Interviewer: The binder covers a largely acidic surface of Escherichia coli protein Rof, formed by a helix and neighbouring strands and loops.

The target sequence is MNDTYQPINCDDYDNLELACQHHLMLTLELKDGEKLQAKASDLVSRKNVEYLVVEAAGETRELRLDKITSFSHPEIGTVVVSES

The starting design, a 93-residue minibinder, is SHFNLGNESAYSRAEVRRETLRIIAEVERHPEVRRQAREIRARFLALRLSKEQARMVLRLAIRARNAIENGMSPDPYVAHAEHRLAKLAALQQ

This is the structural model for those sequences.
Amino acid sequence: MNDTYQPINCDDYDNLELACQHHLMLTLELKDGEKLQAKASDLVSRKNVEYLVVEAAGETRELRLDKITSFSHPEIGTVVVSES
Amino acid sequence: SHFNLGNESAYSRAEVRRETLRIIAEVERHPEVRRQAREIRARFLALRLSKEQARMVLRLAIRARNAIENGMSPDPYVAHAEHRLAKLAALQQ
Repeated sequence: MNDTYQPINCDDYDNLELACQHHLMLTLELKDGEKLQAKASDLVSRKNVEYLVVEAAGETRELRLDKITSFSHPEIGTVVVSES
Repeated sequence: SHFNLGNESAYSRAEVRRETLRIIAEVERHPEVRRQAREIRARFLALRLSKEQARMVLRLAIRARNAIENGMSPDPYVAHAEHRLAKLAALQQ
């Protein structure tokens, strides 16, 4: 319940999919305050928890979608992630 | 013969479209979303979608099927597919 995955807003999800399709380098801010720049690679689901797969400095990370505060790219603008 | 979504550049628009319809048909087999799946399929067939647009619908269909297979509700993904298709239809006006 407290850390139960909640799907993000549909349009925010679709912007992430476009970022993955176009291999965009995103500027990401996470809910823990971490900021990073990483290439969007894919969207995956594990037991109905959803993740953005990103590449940074040759390393792969999976970022839970509901733990992303915002993402931005010049082609997208800045998206503040909201709940569905 | 599973469609590998992560290798999308290897597939044509026609292949993405065909796989999308196949997965929607799988979702349609489940009574609680059968009506919505039929409406999604009808709208998908009626629109002229690019490969990228069709892939968005494909991913949503896969998420709905996976939810069903995992004993979870497919409703969020079915609703998302309806929402996405409505927006795509508006763009073609």

How do they meet?

Designer: Mainly through binder helices 4 and 5, which face the target helix around D11, Y13, D14 and E17 and reach target strand residues D42 and E50. All structures and effects here are computed, not measured. Residues belong to the binder unless I assign them to the target, and each variant is compared with the working design, the best so far.

Interviewer: If we introduce H2N/E8R, should we expect the binder to improve?

Designer: No, expect no meaningful change. Loop residue E8 rests against target Q21, whereas arginine hydrogen-bonds to that residue's backbone and to target H23. Position 2 makes no lasting contact either way. Losses elsewhere, including the R84 salt bridge to target D11, may offset the gains, and we keep the starting design.

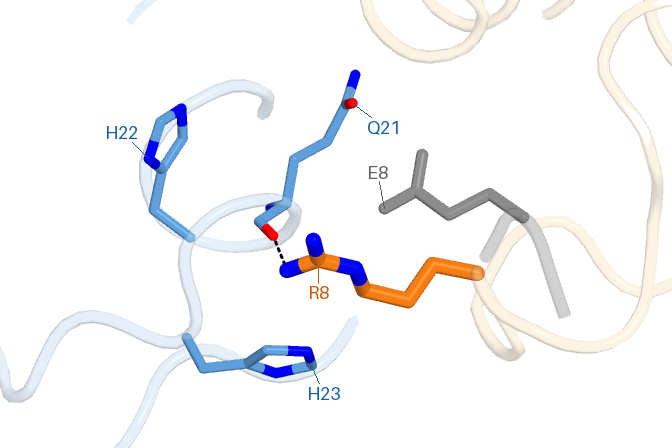
E8R near target Q21, H22 and H23, with the old side chain gray, the new one orange and target residues blue. The close-ups each come from a single predicted structure, whose polar contacts are dashed; some don't hold up in repeat predictions, and the text doesn't count them.

Interviewer: What does N70Q/D75R/P76H do to the interaction?

Designer: Nothing notable; it is predicted to hold. On helix 5, H76 gains a contact with target P7, while position 75 stays out of the interface. Position 70, on helix 4, only grazes the target with either side chain. The mutations are not kept.

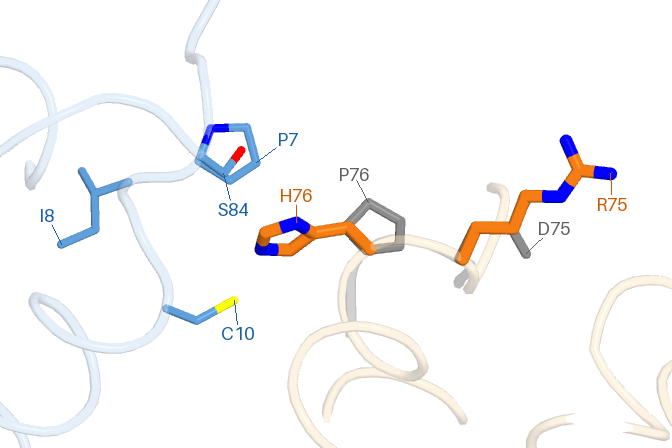
P76H and D75R with target P7, I8, C10 and S84.

Interviewer: Rate A67L/N70S: helps, hurts, or neutral?

Designer: It hurts badly in the prediction. Both original helix 4 residues just brush target N48, and the variant has no reliable placement on the target. Leucine may be too bulky there, but its effect cannot be separated from the serine's.

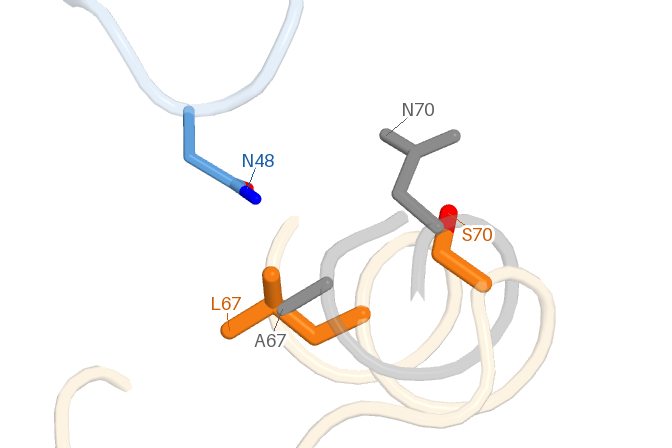
A67L and N70S with target N48.

Interviewer: Does the R55F variant gain or lose affinity?

Designer: It loses a little predicted affinity. R55, on helix 4, forms a salt bridge with target E17 and lies against target Q21. Phenylalanine cannot pair with the acid and only skims the glutamine. New contacts from L5 to the target helix may soften the loss.

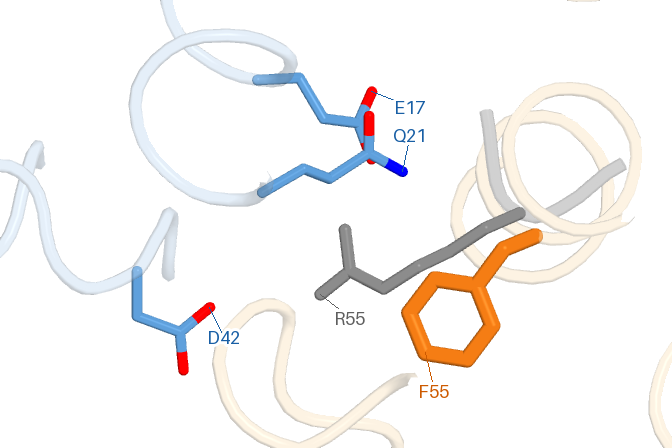
R55F with target E17, Q21 and D42.

Interviewer: Should we expect an improvement from R55F/N70Q/A86R?

Designer: No, expect a decline. Position 55 again gives up its salt bridge to target E17, and this time R59 loses its bridge to that acid too. Neither Q70 nor R86 holds a contact. Leaving the acid without those partners is a plausible cost, though no single mutation can be blamed.

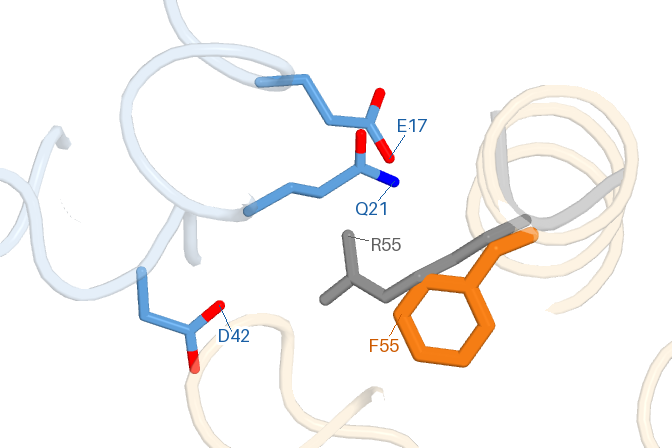
The R55F mutation of this variant, with target E17, Q21 and D42.

Interviewer: Say what H80W does to the interaction.

Designer: It is predicted to loosen it greatly. H80, on helix 5, nestles against target C10 and Y13 and hydrogen-bonds to target D14 and the backbone of target C10. With tryptophan, no dependable binding arrangement emerges. The larger ring probably cannot reproduce that compact, polar fit.

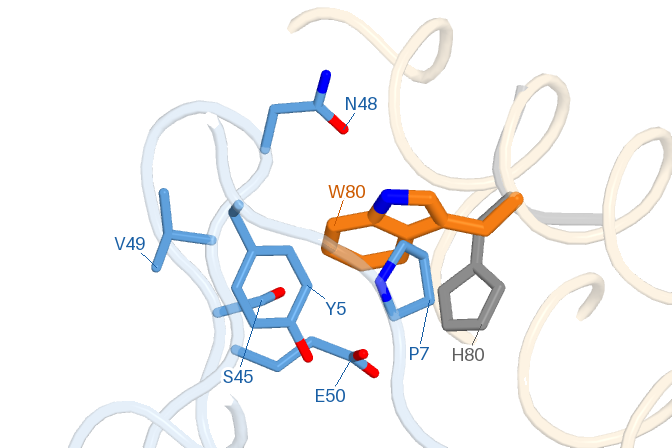
H80W, binders superimposed, with target Y5, P7, S45, N48, V49 and E50.

Interviewer: Does S12T/N70Q/R84L help, hurt, or neither?

Designer: It is computed to be neutral. On helix 5, R84 forms salt bridges with target D11 and D14, while leucine scarcely reaches the latter. T12 and Q70 make no stable contact. Those bridges appear dispensable, although new hydrogen bonds, such as R63 to target Y13, may compensate. The working design is unchanged.

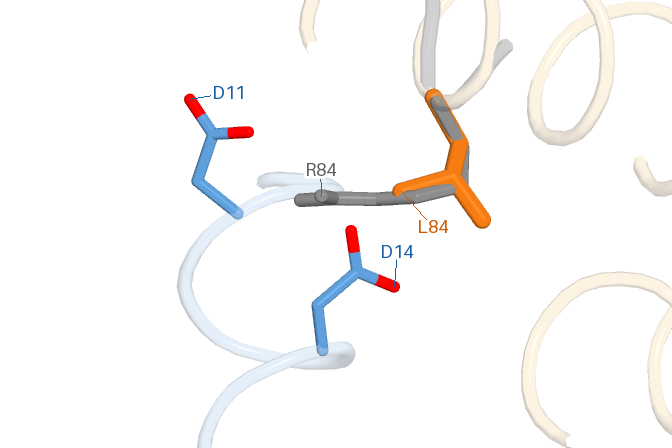
R84L with target D11 and D14.

Interviewer: Does M56H gain or lose affinity?

Designer: It loses a great deal of predicted affinity. M56, on helix 4, lies across target D14, E17 and L18, and the histidine variant cannot be placed with confidence. A flexible, nonpolar chain probably follows this helical surface better than a rigid, polar ring.

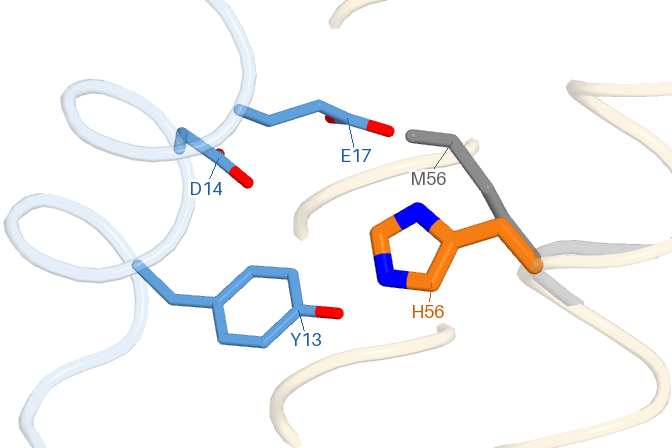
M56H, binders superimposed, with target Y13, D14 and E17.

Interviewer: If we introduce R59Y, should the binder improve?

Designer: No, expect a decline. From helix 4, R59 lies against target Y13, forms salt bridges with target E17 and D42, and hydrogen-bonds to the backbone of target L43. Tyrosine keeps none of this, and the binder shifts. Arginine's reach and charge seem suited to linking the target's helix and strand.

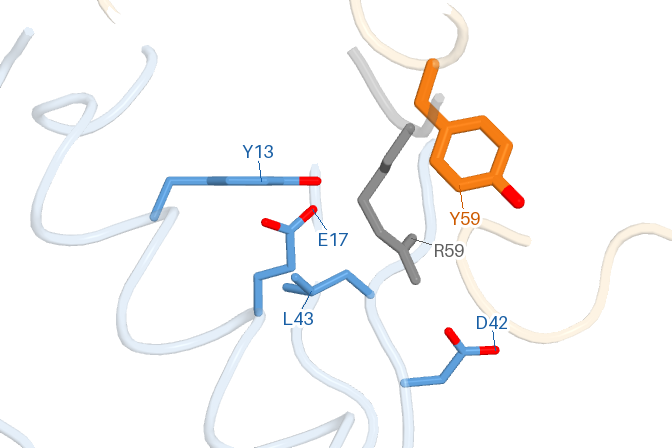
R59Y with target Y13, E17, D42 and L43.

Interviewer: What happens to the interaction with E8Y/M56S/R84E?

Designer: It loosens sharply in the prediction, with no trustworthy bound structure. Serine is probably too small to replace methionine against the target helix, and E84 would bring negative charge toward target D11 and D14. Either could matter, as could changing E8 beside target Q21.

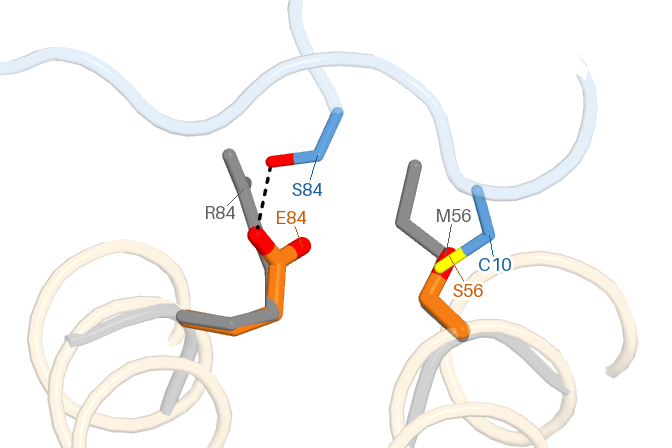
R84E and M56S, binders superimposed, with target C10 and S84.

Interviewer: How would you rate V27I?

Designer: Neutral, as modelled. Neither side chain at this helix 2 position engages the target. Elsewhere, N7 gains hydrogen bonds to the backbone of target C20 and Q21, while M56 loses contact with target E17. We keep valine.

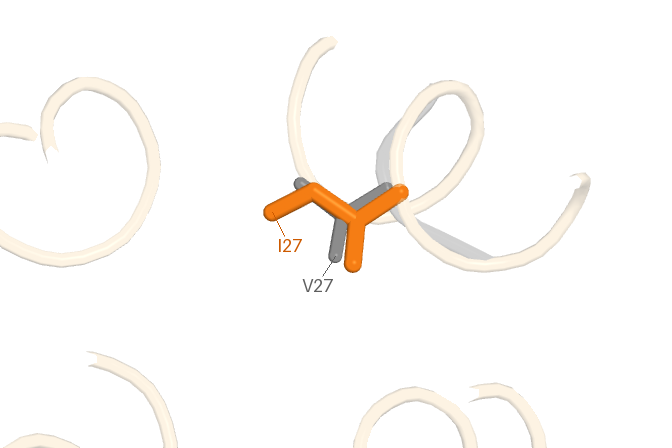
V27I, with no target residue close enough to be drawn.

Interviewer: Does M56F/H80K/R84Y gain or lose affinity?

Designer: Predicted affinity falls steeply, and no convincing complex forms. All the original residues contact target D14, so the packing, hydrogen bonding and charge pairing around that acid change together. The individual costs cannot be separated.

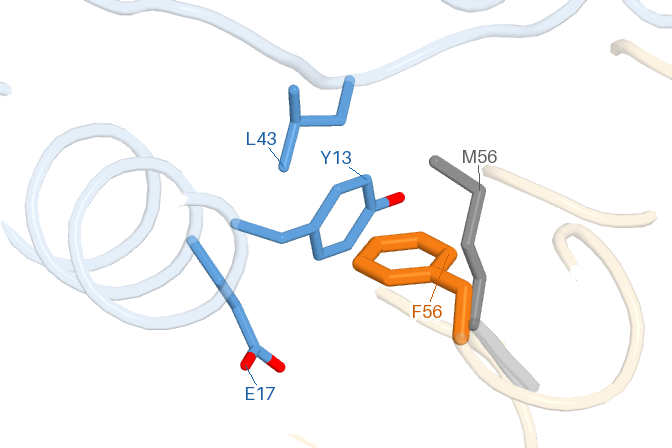
M56F, binders superimposed, with target Y13, E17 and L43.

Interviewer: Would you expect A67E to improve the binder?

Designer: No, expect a decline. Alanine lightly touches target N48, and glutamate adds only a glancing contact with target S45. The binder shifts, with M56 leaving target D14 and R59 leaving target Y13. Together with the leucine variant, this suggests that position 67 has little room.

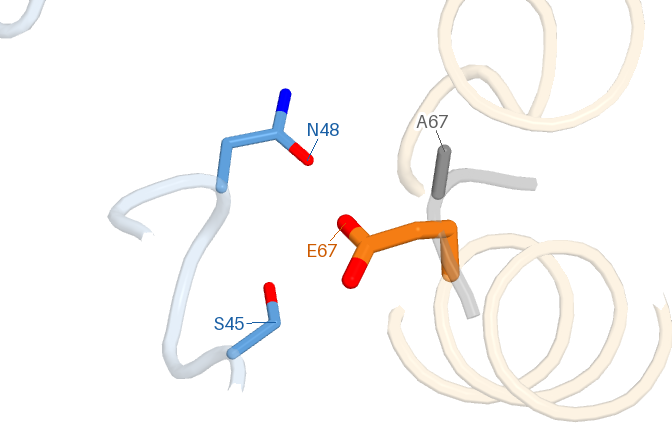
A67E with target S45 and N48.

Interviewer: Say what I23V/P76H does to the interaction.

Designer: It is predicted to tighten it. H76 rests on target C10, where proline had no lasting contact, while position 23 on helix 2 stays outside the interface. The binder shifts: R55 pairs with target D42, R63 hydrogen-bonds to the backbone of target I8, and E52 releases target Q21 and H22. The histidine may contribute, but it also appeared in a neutral variant, so credit stays with the pair. This becomes the working design.

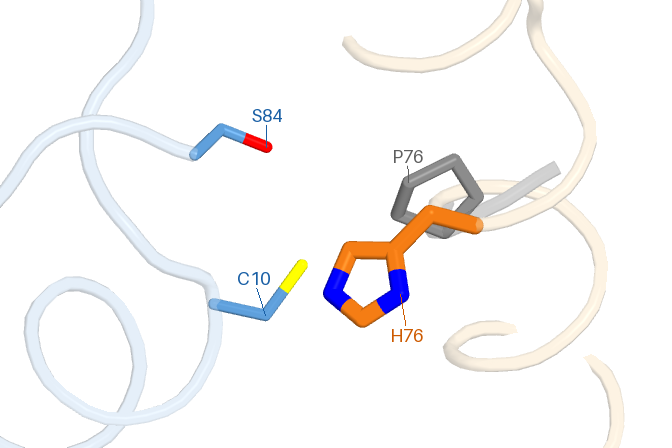
P76H, binders superimposed, with target C10 and S84.

Interviewer: Rate R63I/N70H: helps, hurts, or neutral?

Designer: It probably hurts, according to the prediction. On helix 4, R63 contacts target I8 and Y13 and forms a salt bridge with target E50. Isoleucine instead meets target S45 in a different binding arrangement, and H70 loses asparagine's faint touch on target N48. The missing charge pair may be responsible.

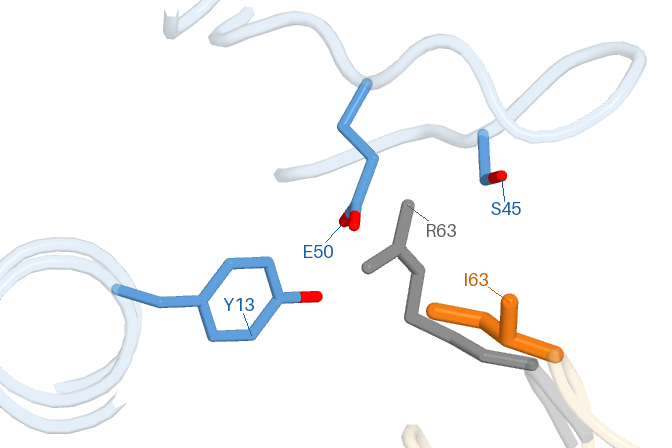
R63I, binders superimposed, with target Y13, S45 and E50.

Interviewer: Does R55F/H80F gain or lose affinity against the working design?

Designer: It is expected to lose heavily, and its position on the target is uncertain. Phenylalanine can supply neither the R55 salt bridge to target D42 nor the H80 hydrogen bond to target D14. R55F alone cost little earlier, which casts suspicion on H80F, although the background has since changed.

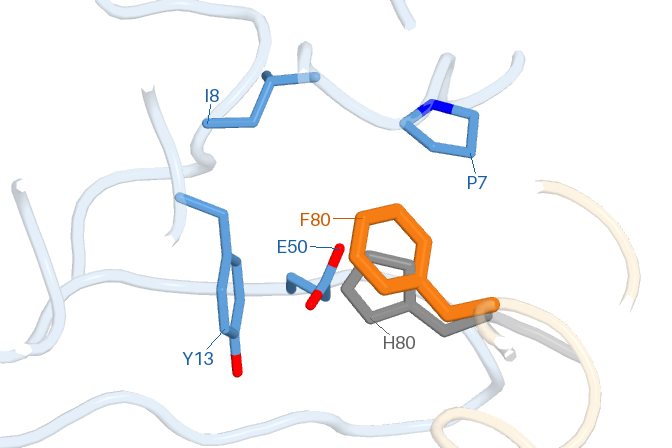
H80F, binders superimposed, with target P7, I8, Y13 and E50.

Interviewer: If we introduce N70Q alone, should we expect the binder to improve?

Designer: Yes, improvement is expected. Asparagine grazes target N48, and the longer glutamine also brushes target K47, which hardly explains the gain. A shift of the binder may matter more: E52 returns to target Q21 and H22, while R63 lets go of target I8. Earlier variants containing N70Q showed no benefit, so context appears important. It joins the working design.

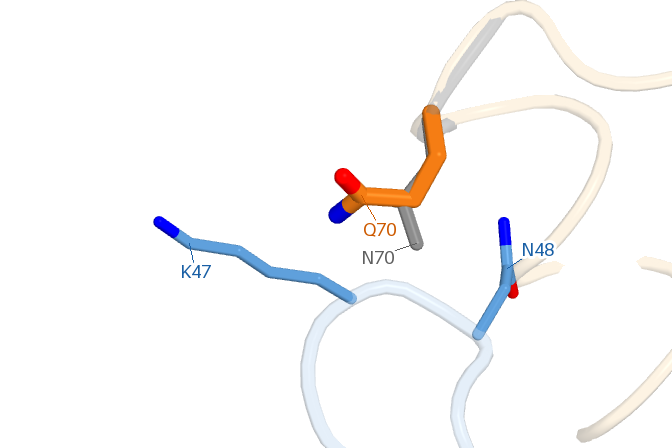
N70Q, binders superimposed, with target K47 and N48.

Interviewer: What does L60N/R63I do to the interaction?

Designer: It loosens it severely in the model. L60 and R63, both on helix 4, lie against target Y13, and neither replacement does. The salt bridge to target E50 also disappears, and the binder shifts, leaving I63 skimming target S45 and N48. Uncovering the tyrosine while removing the charge pair is a likely cause.

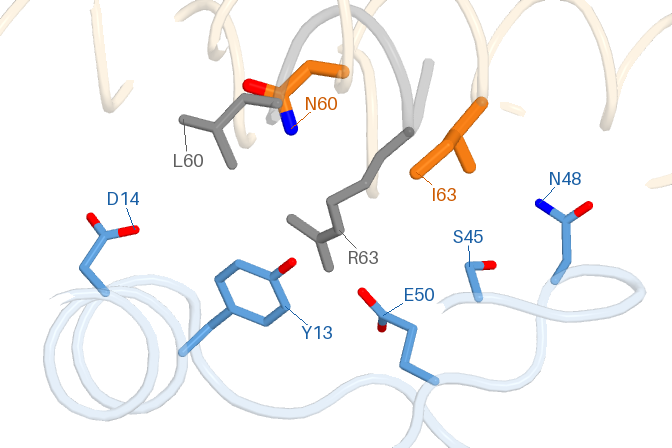
R63I and L60N with target Y13, D14, S45, N48 and E50.

Interviewer: Does N4F/A64L/R84L help, hurt, or neither?

Designer: It is predicted to help. L84 gives up arginine's salt bridges to target D11 and D14, while K87 gains one to target D14. Positions 4 and 64, on helices 1 and 4, have no stable target contact before or after. Their larger nonpolar side chains might steady the binder, but the contacts do not explain the gain, and R84L was earlier part of a neutral variant. The mutations are carried forward together.

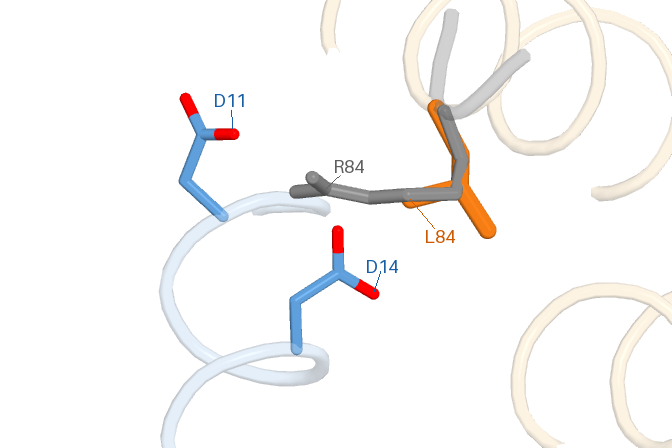
R84L in this variant, with target D11 and D14.

Interviewer: Which design is best overall?

Designer: The one carrying N4F/I23V/A64L/N70Q/P76H/R84L, which is predicted to be far better than the start. In its confidently modelled interface, Q70 lies against target K47 and hydrogen-bonds to target N48, and H76 sits on target P7.

Its sequence is SHFFLGNESAYSRAEVRRETLRVIAEVERHPEVRRQAREIRARFLALRLSKEQARMVLRLAIRLRNAIEQGMSPDHYVAHAEHLLAKLAALQQ

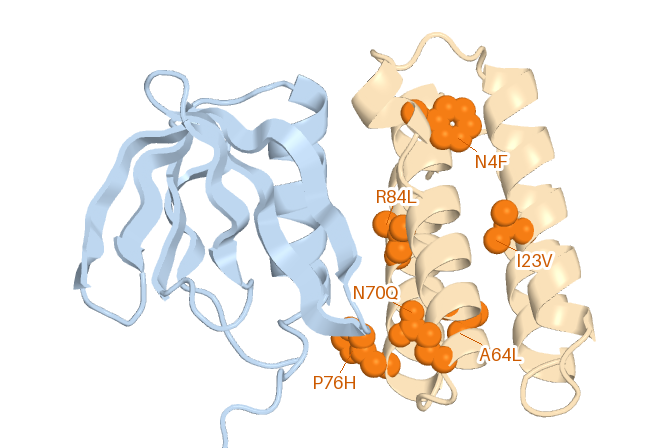
The whole final complex, with the target pale blue, the binder pale orange and side chains that differ from the start as orange spheres.

Interviewer: So what does this target want from a binder?

Designer: The predictions favor a flexible, nonpolar methionine at 56 against the target helix, a compact hydrogen-bonding histidine at 80 beside target C10 and D14, and an arginine at 59 spanning target E17 and D42. Single mutations support each of these. Combined mutations also argue for leucine at 60 and arginine at 63, covering target Y13 and pairing with target E50.

Positive charge is favored selectively. Arginine at 55 offers a small advantage, while 84 can be leucine, with K87 serving target D11 and D14. At the edge, glutamine at 70 and histidine at 76 reach target loops, though their value seems to depend on the rest of the design.

The predictions disfavor replacing M56 or H80, putting aromatic rings in place of R55 or R59, enlarging A67, and stripping away the side chains that cover target Y13.